Minibinder mutations against a cyanobacterial chromosome segregation ATPase

The binder covers a mostly helical surface of a chromosome segregation ATPase from Cyanobacteriota, where aromatic and aliphatic side chains lie among glutamines and charged residues. The 94-residue minibinder meets it with two strands and nearby loops.

Target sequence: MARARQLAQEGSYQEAIATATQIGSNRALYDEAQSDISSWQGRVQGRQKLQQAYRAAETGTPAALAAAIALASEVPADSATRSDADLIINQWSWQILSLATAQASSNLPSAVEMARQVPPRTEAYNAAQLKIQEWQQQQPVLPDDLQ

Starting binder: MSKKMTLKEFRKKFEELGEKLKKEYGFEIIPPLPPDEDDDEKVFYSYLLVPGAAVPIRVEKEGNKVTSLTFSLYNITKEQKEKIKKAYEEIMNR

Predicted complex (target, then binder):
């Protein structure tokens, strides 16, 4: 600023304006370019993270689905990728509970362990906690010991 | 699936399959299309969202050829399996 004013005072006013404009324009262009690059990198990383989650969920076991939920939860707040991640997270949470419920008919301790894989802050979490309480009441410590 | 096809042919059929499943049954594929580049990825995943489950869809490719398309029909109802198999046969096995 002082340099530009000095140029103007010497009658080099156009050079003073160009100097100040050039510095400001270059800094503004640099910041805008960095913002675009950061946005593009975030979208690429979100897609890659979601593919990692999809791969982790492929075997369909409760532990695999829970690990996939954790990976998908790391997807950045990119609008399109985040929306897909939220949908699949909640779908997987219900799938874990469905698997646990199917196991409960033959192995209550295993069903409880499966339902515990439902992560907090997913749609199925509260329902899973209620099922765990119900199943633990059906298998107090050793039901056969009462005989 | 034993039949190889080009990535371009596969993407067209896959989009038709997704549109059929969505229109007839409300089942949605996410993402709806696999990536369209010659990148190094040999395996790509999508999921078919149905009531109560996410059905894994695994796509394998070698270069620009799709070599395998697999739906993992675990943990879904018999009715859902039949709907998926019917749509698959109408689109992919022509």
């Amino acid at each position: 600023m002082a340099r530009a004013r000095q140029l103007a005072q010497e009658g080099s006013y156009q050079e003073a304006i160009a100097t100040a404009t050039q510095i400001g324009s270059n800094r503004a262009l640099y910041d805008e370019a960095q913002s675009d690059i950061s946005s593009w990198q975030g979208r690429v990383q979100g897609r890659q993270k979601l593919q990692q989650a999809y791969r982790a969920a492929e075997t369909g076991t409760p532990a695999a689905l829970a690990a996939a939920i954790a990976l998908a939860s790391e997807v950045p707040a990119d609008s399109a990728t985040r929306s897909d991640a939220d949908l699949i997270i909640n779908q997987w949470s219900w799938q874990i509970l469905s698997l646990a419920t199917a196991q409960a008919s033959s192995n209550l301790p295993s069903a409880v362990e499966m339902a515990r894989q439902v992560p907090p802050r997913t749609e199925a979490y509260n329902a899973a906690q209620l099922k765990i309480q119900e199943w633990q009441q059906q298998q107090p410590v050793l039901p056969d010991d009462l005989q | 699936m034993s039949k190889k096809m080009t990535l371009k042919e596969f993407r067209k059929k896959f989009e038709e399959l997704g549109e059929k499943l969505k229109k007839e049954y409300g089942f949605e594929i996410i993402p709806p299309l696999p990536p369209d580049e010659d990148d190094d990825e040999k395996v790509f995943y999508s999921y078919l969202l149905v009531p109560g489950a996410a059905v894994p869809i695994r796509v394998e490719k070698e270069g620009n050829k799709v070599t395998s398309l697999t739906f993992s029909l675990y943990n879904i109802t018999k009715e859902q399996k039949e709907k998926i198999k019917k749509a698959y046969e109408e689109i992919m096995n022509r």

All structures and binding changes here are predictions, not measurements. Each round mutates the working design, the best binder so far.

1. Phe44 to Leu in strand 1, Ala54 to Ile in strand 2. In this variant, predicted recognition of the target is far poorer than in the starting design, which stays. Originally, Phe44 grazes target Gln51 and the Ala54 backbone hydrogen-bonds to target Gln95. The variant has no reliable pose, and neither mutation can be blamed alone.

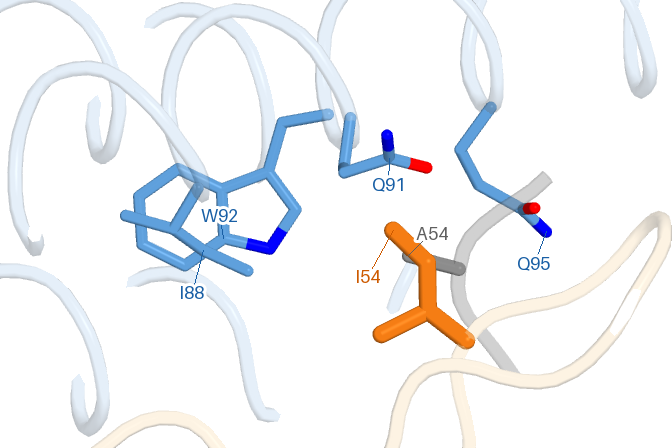
Ala54 to Ile near target Ile88, Gln91, Trp92 and Gln95, with the old side chain gray, the new one orange and target residues blue. The close-ups each come from a single predicted structure, whose polar contacts are dashed; the description keeps to bonds found in a majority of the models.

2. Ile30 to Leu and Gly52 to Lys in loops, Ala53 to Ser in strand 2. For this binder, predicted association is favored over the start, and it becomes the working design. Position 30 trades packing against target Asp84 and Leu87 for Ile88. Lys52 only brushes the target, and Ser53 keeps the backbone hydrogen bond to target Gln91. Binder Tyr74 gains a hydrogen bond to the backbone of target Glu58. That bond or the repacking may help, but no mutation is isolated.

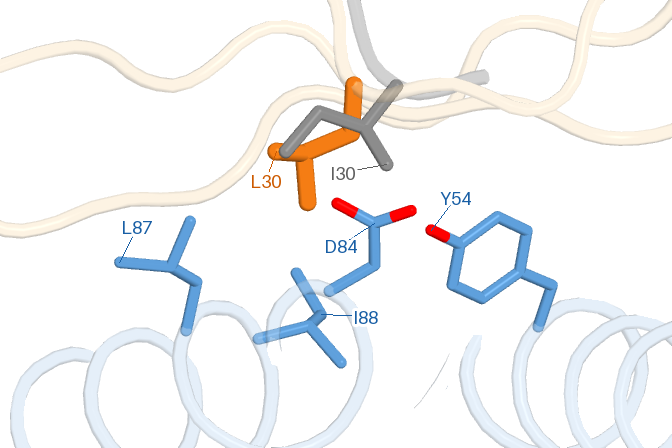
Ile30 to Leu near target Tyr54, Asp84, Leu87 and Ile88.

3. Ala54 to Val. Computed affinity stands far below that of the working design, so Ala stays. Ala54 bonds to target Gln95 through its backbone, whereas the Val variant finds no dependable pose. With the main chain so close to the target, a branched side chain probably lacks room.

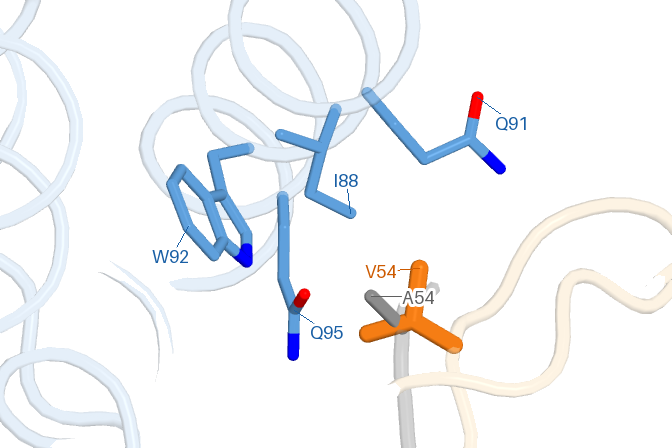
Ala54 to Val beside target Ile88, Gln91, Trp92 and Gln95.

4. Pro32 to Arg in a loop, Ser53 to Glu, Ala54 to Asp. With these applied, binding is predicted to drop sharply, and none is kept. Pro32 makes only light contact, while the backbones of 53 and 54 bond to target Gln91 and Gln95. No convincing pose remains. Burying two carboxylates there may be costly, though Arg32 could contribute.

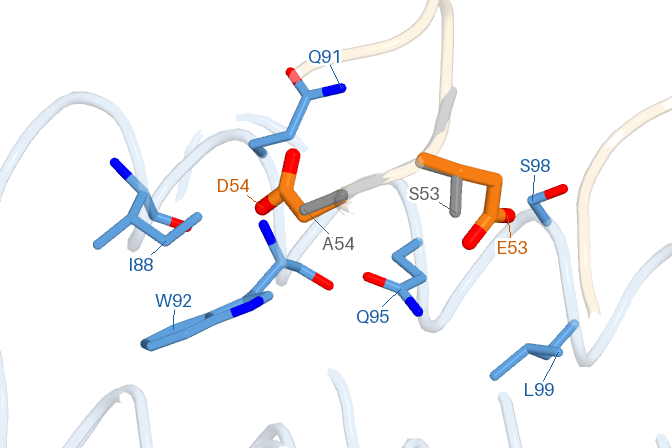
Ser53 to Glu and Ala54 to Asp, overlaid on the earlier pose near target Gln91, Trp92 and Gln95.

5. Tyr47 to Arg in strand 1. Due to this mutation, the modelled interaction is severely undermined, and Tyr stays. Its ring lies against target Tyr54, Ile88 and Trp92, and it hydrogen-bonds to the backbone of that Tyr54. With Arg, the binder cannot be placed reliably, suggesting that this largely hydrophobic patch resists a long, charged side chain.

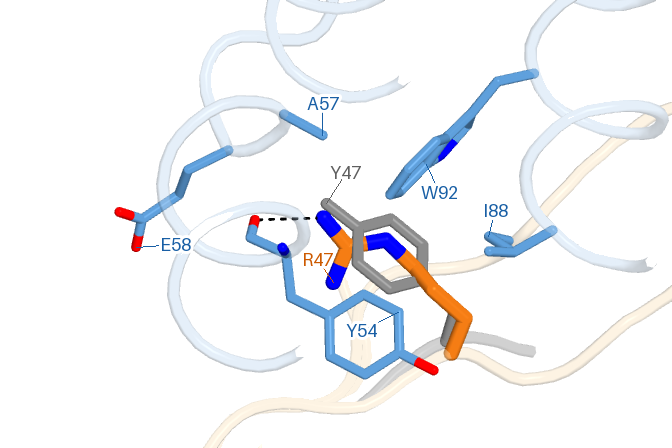
Tyr47 to Arg among target Tyr54, Glu58, Ile88 and Trp92.

6. Pro32 to Ile, Ala54 to Glu. Against the working design, this variant is predicted to bind far more weakly, and it is dropped. Position 32 loses its light contacts, and Glu54 merely skims target Gln91, Trp92 and Gln95, without the backbone bond. The pose shifts: binder Tyr47 and Tyr74 lose their hydrogen bonds, and binder Asn75 leaves target Leu99. Given round 3, crowding at position 54 is the likelier cause.

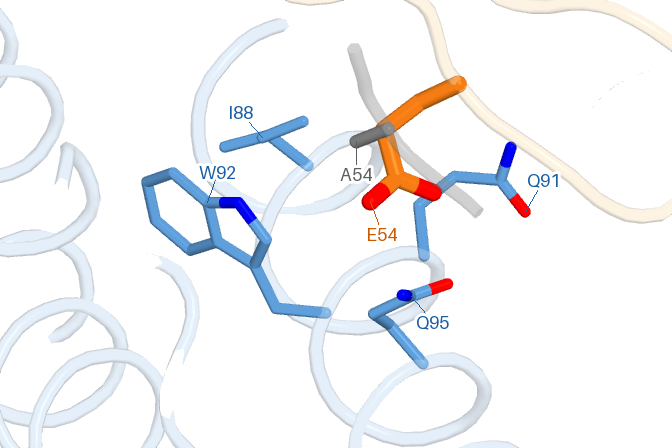
Ala54 to Glu beside target Ile88, Gln91, Trp92 and Gln95.

7. Val43 to Ser and Tyr47 to Gln, both in strand 1. In this variant, predicted recognition is improved, and both mutations enter the working design. Position 43 has no lasting contact before or after. Gln47 still packs against target Tyr54, Ile88 and Trp92, but hydrogen-bonds to Trp92 instead of the Tyr54 backbone. Binder Pro56 settles against target Glu58. A neutral amide plausibly suits this patch, although an indirect effect of Ser43 remains possible.

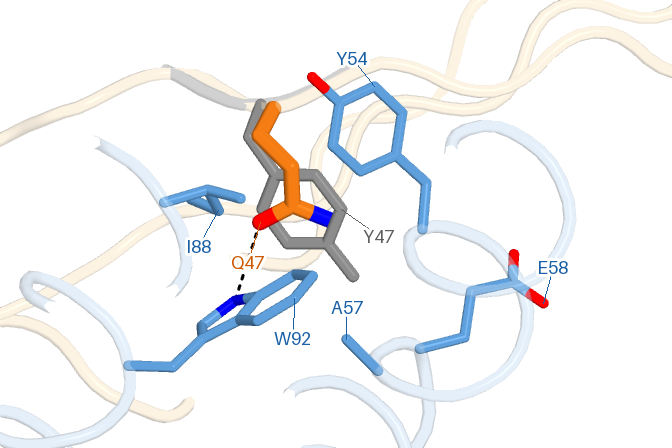
Tyr47 to Gln among target Tyr54, Glu58, Ile88 and Trp92.

8. Ser53 to Thr. For this binder, computed association is about on par with the working design, which keeps Ser. Thr preserves the backbone bond to target Gln91 and the packing against target Gln95, and adds a hydrogen bond to Gln95. Binder Asn75, however, loses a bond to the backbone of target Gly60, so the changes may cancel.

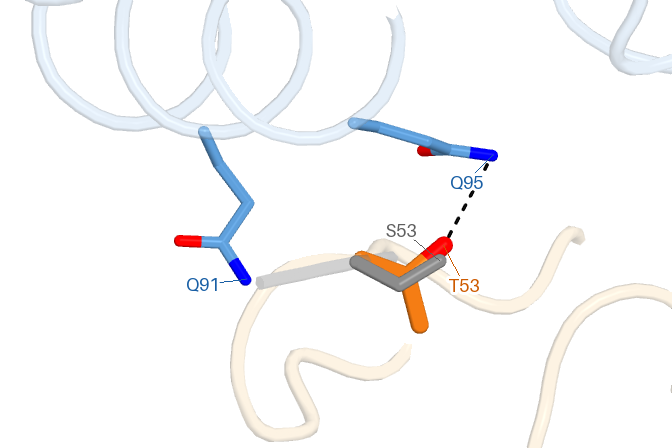
Ser53 to Thr beside target Gln91 and Gln95.

9. Pro31 to Tyr and Lys52 to Tyr in loops, Pro56 to Glu in strand 2. Predicted affinity stands far below that of the working design, which is unchanged. Beforehand, Pro31 contacts target Asp84 and bonds through its backbone to target Tyr54, Lys52 touches lightly, and Pro56 rests on target Glu58. Afterward, no pose is trustworthy. Repulsion between binder Glu56 and target Glu58 is one possible cause.

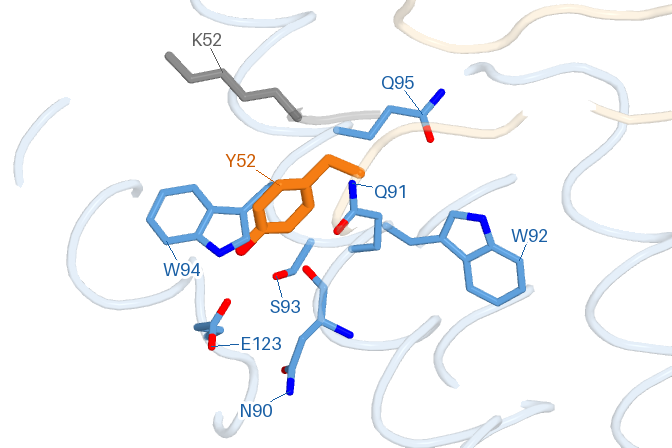
Lys52 to Tyr, overlaid on the earlier pose near target Gln91, Trp94 and Gln95.

10. Pro32 to Ser. With this applied, binding is expected to stay roughly flat, and Pro is retained. In the working design, Pro32 lies against target Arg47, Gln51 and Tyr54. Ser gives up these contacts, and binder Pro31 loses its bond to target Tyr54, so these interactions appear dispensable.

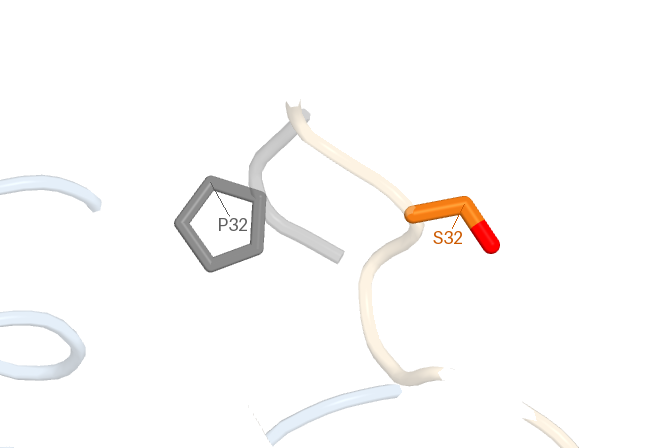
Pro32 to Ser, with the old binder overlaid on the new pose and no target residue near enough to draw.

11. Pro32 to Gln and Pro51 to Arg in loops, Arg58 to Phe in strand 2. Due to these mutations, the predicted interaction is badly undermined, and all are discarded. Pro32 has the contacts just described, Pro51 grazes target Gln91, and Arg58 forms a salt bridge with target Glu58. The variant lacks a credible pose. Phe cannot make that bridge, which may explain part of the loss.

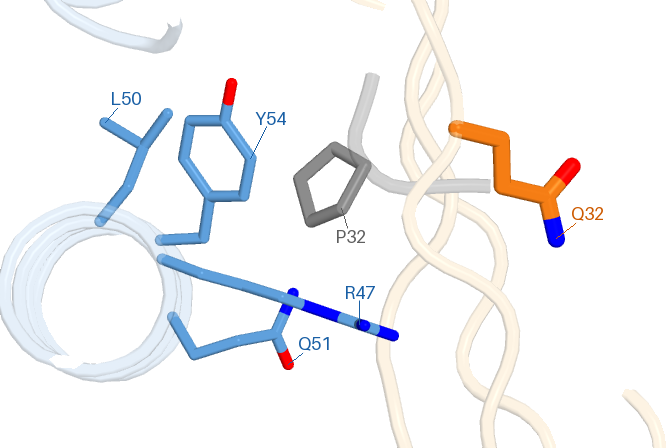
Pro32 to Gln, overlaid on the earlier pose near target Arg47, Leu50, Gln51 and Tyr54.

12. Leu30 to Phe, Tyr45 to Trp in strand 1, Pro56 to Ala. Against the working design, this variant is modelled as a much weaker binder and is set aside. Leu30 contacts target Ile88, Tyr45 spans target Gln51, Tyr54, Arg55 and Glu58, and Pro56 also meets that Glu58. No reliable complex emerges after mutation. The larger rings may not fit, and Ala may supply too little packing.

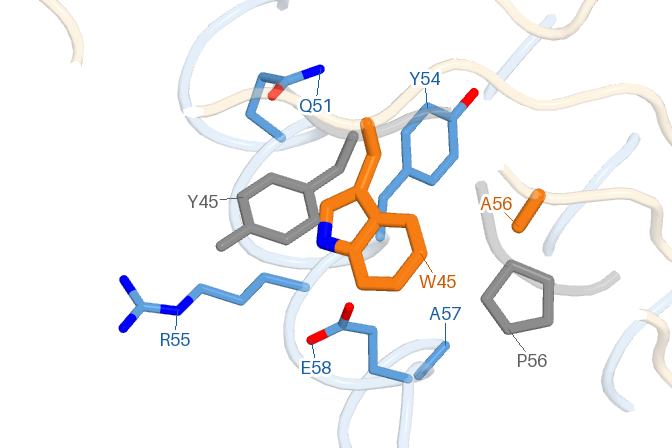
Tyr45 to Trp and Pro56 to Ala, overlaid on the earlier pose near target Gln51, Tyr54, Arg55 and Glu58.

13. Pro32 to Leu. In this variant, predicted recognition is improved, and it becomes the working design. Unlike Pro, Leu32 holds no steady contact, but its neighbor Leu33 now packs against target Leu50, Gln51 and Tyr54. Binder Leu30 loosens from target Ile88, and binder Pro31 and Tyr45 lose their backbone hydrogen bonds. The gain probably comes from a loop rearrangement that engages Leu33. Removing proline seems insufficient by itself, since Ser brings no gain.

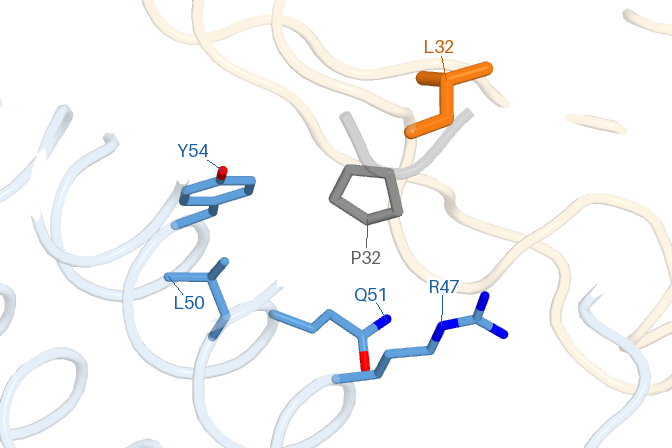
Pro32 to Leu near target Arg47, Leu50, Gln51 and Tyr54.

14. Leu30 to Phe, with Tyr45 to Asp and Leu49 to Glu in strand 1. For this binder, predicted association is strongly disfavored, and the working design stands. Leu30 now touches only lightly, Tyr45 still spans its four target residues, and Leu49 rests against target Gln91. The variant has no dependable pose. Asp45 would remove broad ring packing and put negative charge near target Glu58, a plausible but unisolated cause.

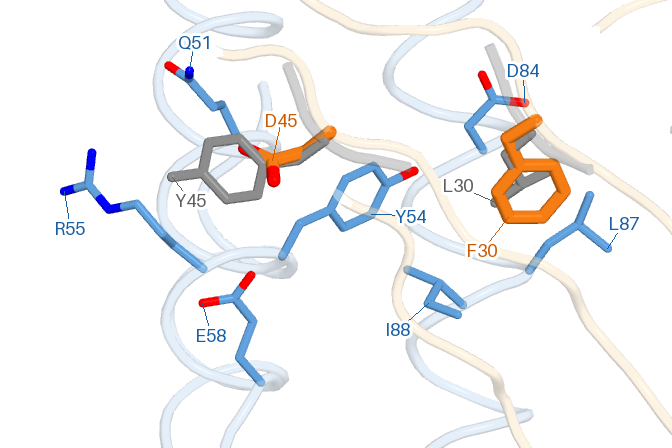
Leu30 to Phe and Tyr45 to Asp, overlaid on the earlier pose near target Tyr54, Glu58, Asp84 and Ile88.

15. Glu37 to Arg and Asn75 to Gly in loops, with Gln47 to Lys. Computed affinity stands far below that of the working design, and none carries forward. Glu37 skims target Glu10 and Ser12, Gln47 occupies the hydrophobic patch, and Asn75 engages target Gly60 and Leu99. The variant cannot be placed with confidence. Lys47 may be disfavored much as Arg is, and losing the Asn side chain could add to the cost.

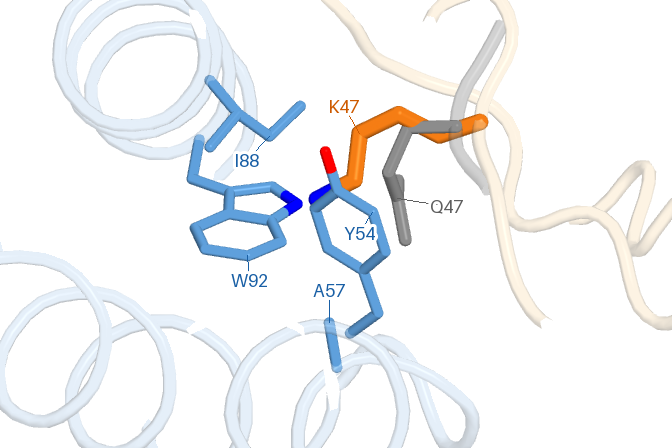
Gln47 to Lys, overlaid on the earlier pose near target Tyr54, Ala57, Ile88 and Trp92.

The best design comes from round 13 and is predicted to bind far better than the start, with a confidently modelled interface. It carries Ile30 to Leu, Pro32 to Leu, Val43 to Ser, Tyr47 to Gln, Gly52 to Lys and Ala53 to Ser.

Final binder: MSKKMTLKEFRKKFEELGEKLKKEYGFEILPLLPPDEDDDEKSFYSQLLVPKSAVPIRVEKEGNKVTSLTFSLYNITKEQKEKIKKAYEEIMNR

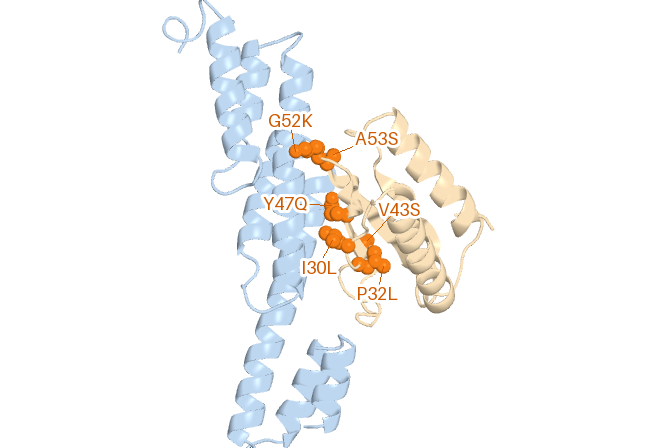
The final complex, with the target pale blue, the binder pale orange and side chains that differ from the start as orange spheres.

The predictions favor uncharged packing around target Tyr54, supplied by binder Leu33, Tyr45 and Gln47, with Gln47 also reaching target Ile88 and Trp92. Leu at binder position 32 appears to help indirectly. The backbones of binder Val50, Lys52, Ser53 and Ala54 hydrogen-bond to target Gln91 or Gln95; position 53 accepts Ser or Thr, while 54 favors the small Ala. Binder Pro56, Arg58 and Tyr74 hold target Glu58 through packing, a salt bridge and a hydrogen bond, and binder Asn75 reaches target Gly60 and Leu99.

The clearest things to avoid in the binder are added bulk at 54 and positive charge at 47. Acidic residues facing target Glu58 and replacement of binder Tyr45 or Arg58 also look unfavorable, though that evidence comes only from combined mutations.